Client: The target is a peptidase S24/S26A/S26B/S26C domain-containing protein from Mycoplasmatota.

Target sequence: MIQNTILNQLNEKGFVVSKIRGVSMWPFFNQKNTQVYIKSALNYNKNDCILFLRDDGSLIMHRILYLKKDFFLVCGDNQSQLEKVYCSQIKGKMTEYYINGHTRRPIGIKYHVYVRWIRITRPIRVIRDLLKHIIKKIINKK

Starting minibinder: QDVLVFRNPVLEDKDGKRYRMRSVRMEGARATLYPLRGRPYRVPFYLESDDYYVFQTPAGDLRAPKSAERR

Computed backbone of the complex, before any changes:
């Protein structure tokens, strides 16, 4: 299983390079052209893209939006819903990524502008997801 | 940065064709392939399974088993 492979590599070596799957971190990543270098870390902070283990056993990469006293609130860049994540669930954070022919780090002005943009636009995604839910109810109402 | 190096690895494409390298150096999200002849070149890579890495070259994907770390 690829999830066990990632966890084993992190436990053994302290890092892993994995391909991104899914659309939850779009537009930051695309699922076909992005590799992510994930490192175990002692500390995690606001705006970090973290790899964490959900209660259902799935391994997810999302962004820390808010630091709370005992947990983090995280969200995928393409998503609206905040998720509570405890430090014990976190396996590592992205420190480097390869996208569109370039190796990049999650630092600098362009990166910070992007992250501020996804934070500011999250309410728009809340509305989008509410509309999707309403439309689904209308279609399924028979 | 953590670095993994394979010495004299044999990489395989999808069809099983083999490509010998002087070495492969994996650092960060990129790997440098050192062919027996020609200039080294950098490619993205990722861990696909417990058994092997995949290197995405312009000519196609090549893979190397994790056991190719020095014999």
């Amino acid at each position: 299983m690829i999830q066990n492979t990632i966890l084993n590599q992190l436990n053994e070596k302290g890092f892993v390079v994995s391909k991104i799957r899914g659309v939850s971190m779009w537009p930051f990543f695309n699922q076909k052209n992005t590799q992510v270098y994930i490192k175990s870390a002692l500390n995690y902070n606001k705006n970090d893209c973290i790899l964490f283990l959900r209660d259902d056993g799935s391994l997810i990469m999302h962004r820390i939006l808010y630091l709370k006293k005992d947990f983090f609130l995280v969200c995928g860049d393409n998503q609206s819903q905040l998720e509570k994540v405890y430090c014990s669930q976190i396996k590592g954070k992205m420190t480097e990524y390869y996208i569109n022919g370039h190796t990049r780090r999650p630092i600098g002005i362009k990166y910070h502008v992007y992250v501020r943009w996804i934070r500011i636009t999250r309410p728009i995604r809340v509305i989008r997801d509410l509309l999707k839910h309403i439309i689904k109810k209308i279609i399924n109402k028979k | 940065q953590d670095v993994l190096v394979f010495r004299n690895p044999v990489l395989e494409d999808k069809d099983g064709k083999r490509y010998r390298m002087r070495s492969v150096r994996m650092e960060g999200a990129r790997a440098t392939l050192y062919p027996l002849r020609g200039r080294p070149y950098r490619v993205p890579f990722y861990l696909e399974s417990d058994d092997y890495y995949v290197f995405q070259t312009p000519a196609g994907d090549l893979r190397a088993p994790k056991s190719a770390e020095r014999r």

Consultant: Every structure and effect on binding discussed here is a computed estimate, and none has been measured.

Client: What does Q56K + S67R do?

Consultant: Computed binding is essentially unchanged, so neither mutation is kept. The binder's Gln56 hydrogen-bonds to target Gln35, which lysine only grazes, suggesting that this bond is dispensable. Loop position 67 makes no lasting contact either way.

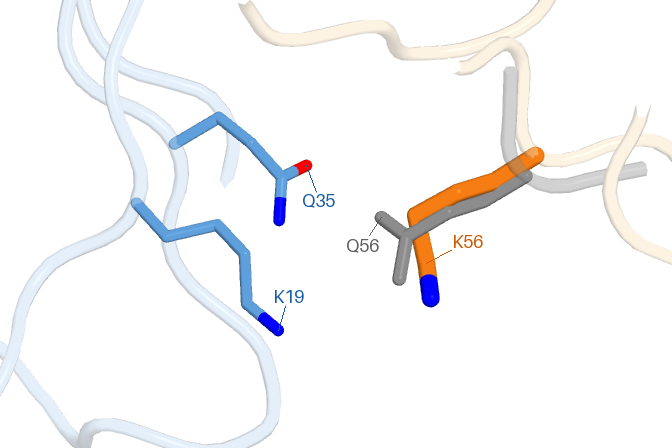
Q56K near target Lys19 and Gln35, with the old side chain gray, the new one orange and target residues blue. Each close-up shows one of several predicted models, with close polar atoms joined by dashes; the text counts only contacts that most of the models share.

Client: And D2S + E48R + Y53E?

Consultant: It is predicted to impair binding severely. In the working design, Asp2 touches target Phe15, hydrogen-bonds to Tyr37 and pairs with Lys39. Binder Tyr53 hydrogen-bonds to target Gln9, while Glu48 only brushes target Ile2. The mutant has no reliable placement, so the responsible mutation is unclear.

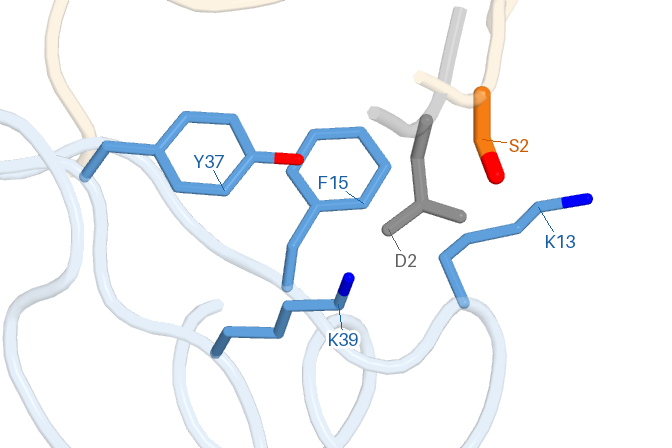
D2S beside target Lys13, Phe15, Tyr37 and Lys39.

Client: What about A29V?

Consultant: The modelled interface improves greatly, and this becomes the working design. In its binder loop, Ala29 touches only target Glu96. Valine also reaches Val36, Tyr37, Tyr97, Tyr98 and Thr103, although binder Arg30 stops resting against Thr103. The two extra methyl groups probably fill space against these largely aromatic target strands.

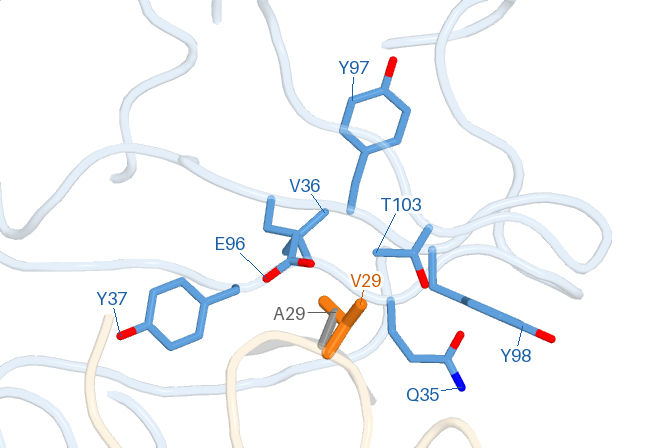
A29V among target Gln35, Val36, Tyr37, Glu96, Tyr97, Tyr98 and Thr103.

Client: How does Y46F + L47A compare with that?

Consultant: Computed binding goes down. On the binder's fifth strand, phenylalanine keeps Tyr46's contacts with target Val17, Ser18, Lys19 and Gln35. Alanine preserves Leu47's backbone hydrogen bond to Val17 but loses its packing against target Thr5, Gln9 and Val16. Binder Asp50 also stops packing against Thr5. Losing leucine's bulk is the likelier cause, though neither mutation appears alone.

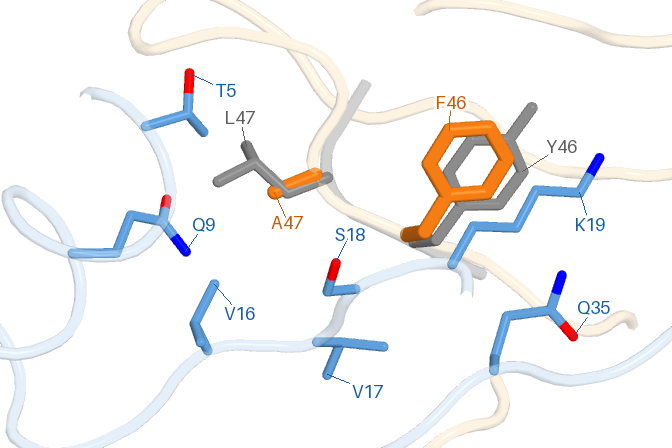
Y46F + L47A against target Thr5, Gln9, Val16, Val17, Ser18, Lys19 and Gln35.

Client: What happens with P44I + F45S + E69Y?

Consultant: The modelled interface deteriorates sharply, leaving no trustworthy bound arrangement. Binder Pro44 normally lies against target Tyr98, Phe45 covers target Val17, and Glu69 forms a salt bridge with target Lys13. Serine offers little nonpolar surface and tyrosine lacks glutamate's charge, so either could contribute.

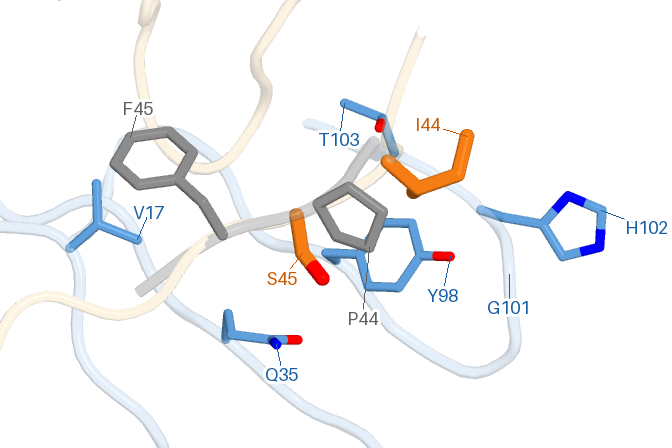
F45S and P44I, overlaid on the earlier pose, near target Val17, Gln35, Tyr98, Gly101, His102 and Thr103.

Client: And L4F + Y46K?

Consultant: Computed binding falls steeply, and the mutant's position is uncertain. In the working design, Leu4 nestles against target Lys13 and Phe15, and Tyr46 spans target Val17 to Lys19. Lysine would replace a broad ring with a positive charge near Lys19, which may be unfavorable, but the bulkier Phe4 could also matter.

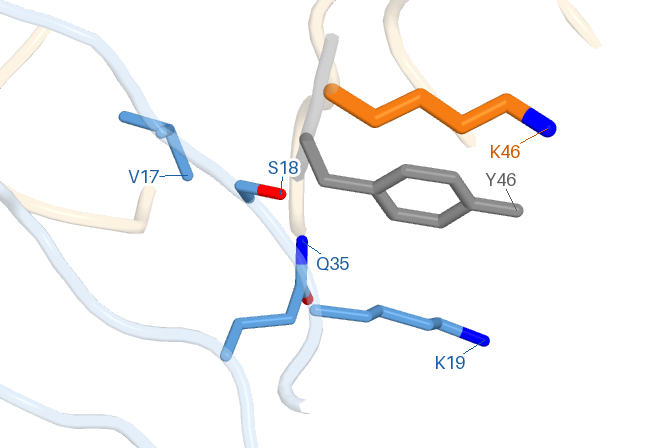
Y46K beside target Val17, Ser18, Lys19 and Gln35.

Client: What does D2L + S49G give?

Consultant: A large drop in computed binding. Binder Leu2 touches target Gly14 and Phe15 and keeps the backbone hydrogen bond to Tyr37, but loses aspartate's side-chain bond to Tyr37 and salt bridge with Lys39. Binder position 49 skims target Thr5 either way, while neighboring Asp50 loses its packing there. Glycine might loosen that loop, but the two effects cannot be separated.

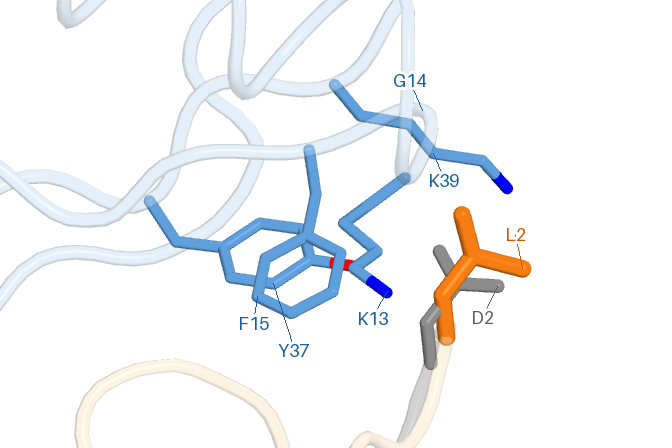
D2L near target Lys13, Gly14, Phe15, Tyr37 and Lys39.

Client: How about P44D + L47A + Q56V?

Consultant: This is predicted to impair binding heavily, with no dependable docking. It replaces the binder's proline against target Tyr98, its leucine against Thr5, Gln9 and Val16, and its hydrogen-bonding partner for Gln35. Both mutants containing L47A fare poorly, which fits a need for bulk there without proving it.

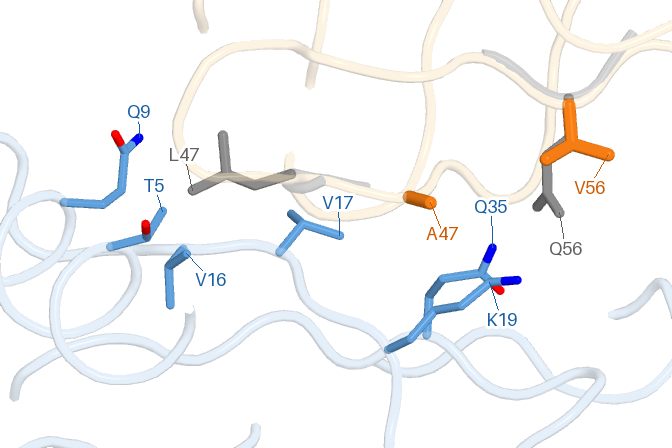
L47A and Q56V, overlaid on the earlier pose, near target Thr5, Gln9, Val16, Val17, Lys19 and Gln35.

Client: And R30G alone?

Consultant: The modelled interface deteriorates. Arg30, on the binder's fourth strand, hydrogen-bonds to target Thr103, whereas glycine makes no persistent contact. Losing that bond may matter, as may added flexibility next to binder Val29.

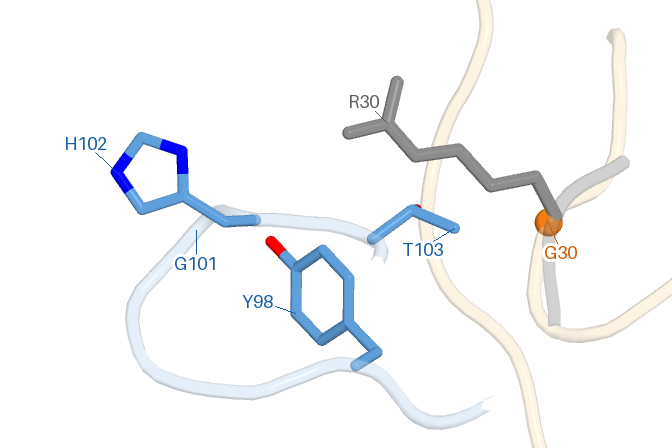
R30G near target Tyr98, Gly101, His102 and Thr103.

Client: What about L4N + R30D + E69M?

Consultant: Computed binding goes down. Binder Asp30 still hydrogen-bonds to target Thr103 but brings negative charge near target Glu96. Asn4 gives up leucine's packing on target Lys13 and hardly reaches Phe15, and Met69 loses the Lys13 salt bridge. Hydrogen bonds from the binder's Asp2 backbone to Tyr37 and from its Tyr53 to Gln9 also disappear. The cost may be shared.

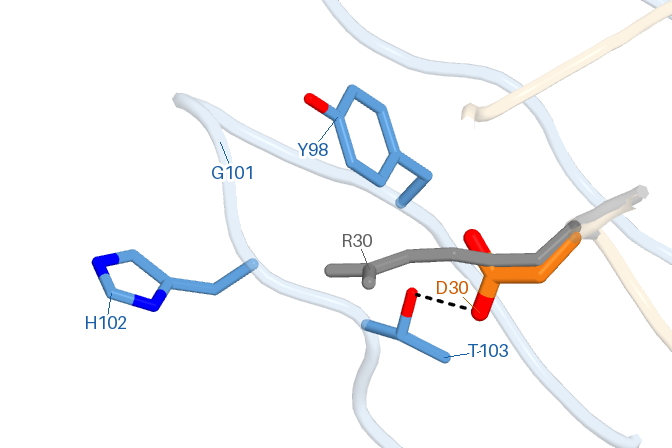
R30D near target Tyr98, Gly101, His102 and Thr103.

Client: How does G28S + F45L + E48K fare?

Consultant: The modelled interface deteriorates badly, and no convincing complex emerges. Binder Gly28 lies just within reach of target Val17, Tyr37 and Glu96, so serine might crowd it. Leucine may cover Val17 less well than Phe45, while Glu48 has only a glancing contact with target Ile2. These contacts cannot identify the cause.

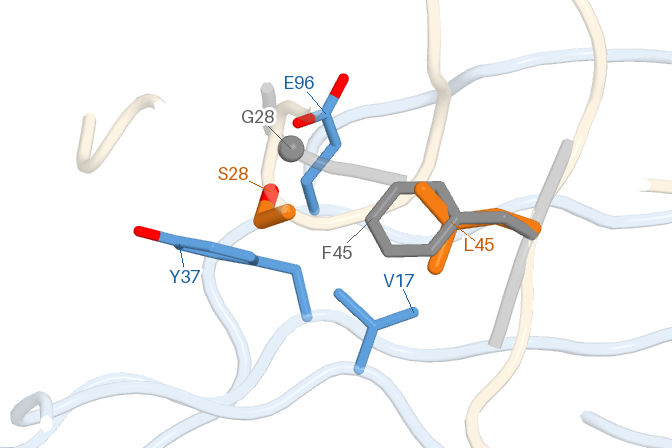
F45L and G28S, overlaid on the earlier pose, near target Val17, Tyr37 and Glu96.

Client: And F45N + D50Y + K66N?

Consultant: Computed binding goes down substantially. Binder Asn45 scarcely meets target Val17 and Gln35, where phenylalanine sits against Val17. Tyr50 loses aspartate's hydrogen bonds and packing with target Thr5, and the shorter Asn66 loses lysine's hydrogen bond to target Gln9. The binder thus seems to loosen on both the target's strand and its helix.

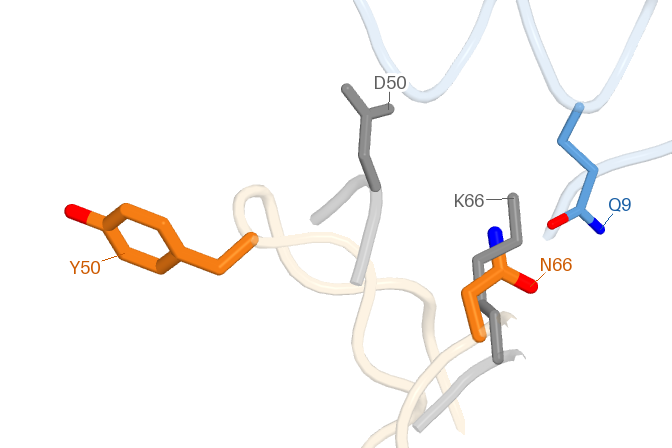
D50Y and K66N near target Gln9, with the old binder overlaid on the new pose.

Client: What does D2G + L4I + Q56E do?

Consultant: It is predicted to improve binding, and all three mutations join the working design. Binder Glu56 keeps the hydrogen bond to target Gln35 and adds a salt bridge with Lys19, a plausible source of the gain. Ile4 preserves the packing on target Lys13 and Phe15. Gly2 keeps only the backbone bond to target Tyr37, so aspartate's side-chain contacts are dispensable here, and their loss alone may not explain D2L + S49G.

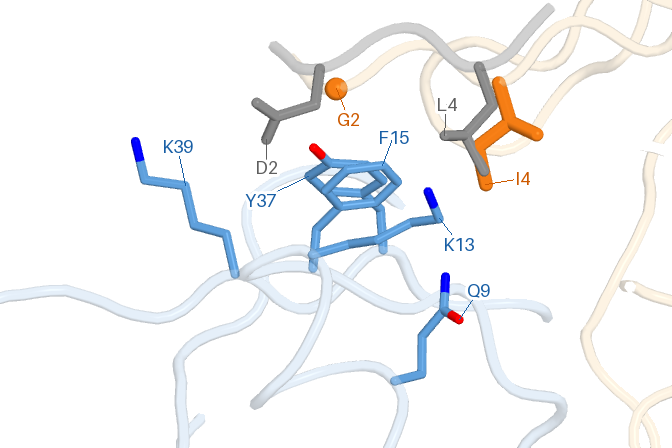
D2G and L4I near target Gln9, Lys13, Phe15, Tyr37 and Lys39.

Client: And A64V?

Consultant: Computed binding hardly moves, so alanine stays. Neither residue, on the binder's seventh strand, makes sustained contact with the target.

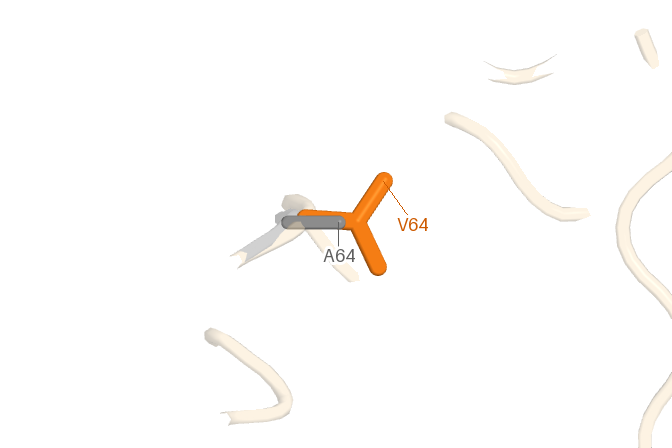
A64V, with no target residue close enough to draw.

Client: What about V29G?

Consultant: It is predicted to impair binding greatly. Glycine loses all of binder Val29's packing, and the backbone hydrogen bond shifts from target Glu96 to Tyr98. Binder Arg30 trades target Thr103 for Gly101, and Pro44 leaves target Tyr98. A new salt bridge from binder Glu48 to target Arg21 does not compensate. Valine beats both alanine and glycine, suggesting that this spot needs filling.

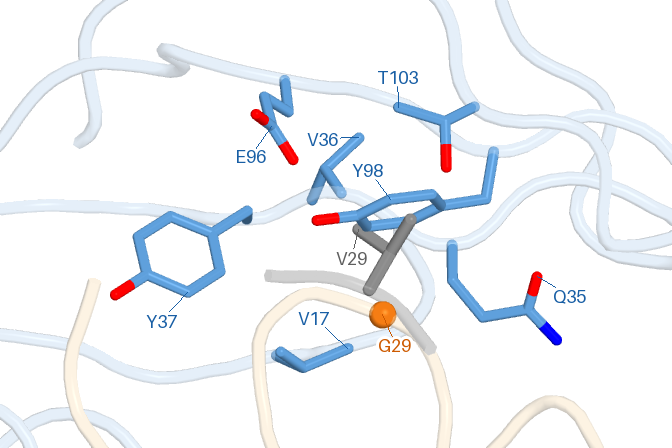
V29G among target Val17, Gln35, Val36, Tyr37, Glu96, Tyr98 and Thr103.

Client: And V5G + S49E?

Consultant: The modelled interface improves, and both mutations are kept. Binder Ser49 rests on target Ile2, whereas Glu49 makes a backbone hydrogen bond to Thr5, and binder Asp51 gains a hydrogen bond to Thr5 too. Binder position 5 has no stable contact either way. A better fit to the helix may outweigh new like-charge approaches, of binder Lys66 to target Lys13 and binder Glu69 to target Glu12, though neither mutation is isolated.

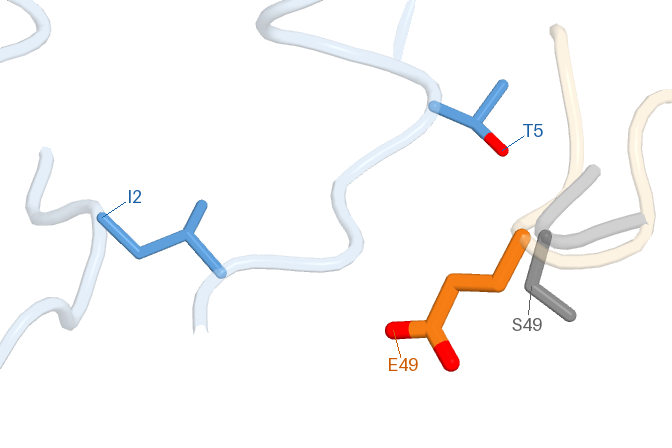
S49E near target Ile2 and Thr5.

Client: Which design is best overall?

Consultant: The one carrying D2G + L4I + V5G + A29V + S49E + Q56E. Its interface is confidently modelled, and its predicted binding is far better than the starting design's.

Final sequence: QGVIGFRNPVLEDKDGKRYRMRSVRMEGVRATLYPLRGRPYRVPFYLEEDDYYVFETPAGDLRAPKSAERR

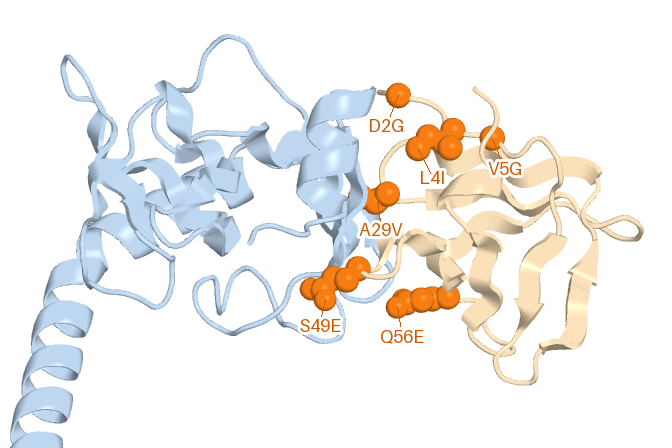
The final complex, with the target pale blue, the binder pale orange and side chains that differ from the start as orange spheres.

Client: What does this target want from a binder?

Consultant: The predictions most clearly favor valine at binder position 29, filling the patch around target Tyr37 and Tyr98, with Arg30 reaching Thr103. They also favor a strand bonded to target Val17's backbone, with Pro44, an aromatic ring at 45 and 46, and a bulky aliphatic residue at 47, though that evidence comes from combined mutations.

Around this core, they favor leucine or isoleucine at 4 against target Phe15, an acid at 56 facing Lys19, and hydrogen-bonding partners for Thr5 and Gln9. They argue against glycine at 29 or 30 and, less certainly, against trimming Leu47, making position 45 polar, or placing like charges near target Lys19 and Glu96.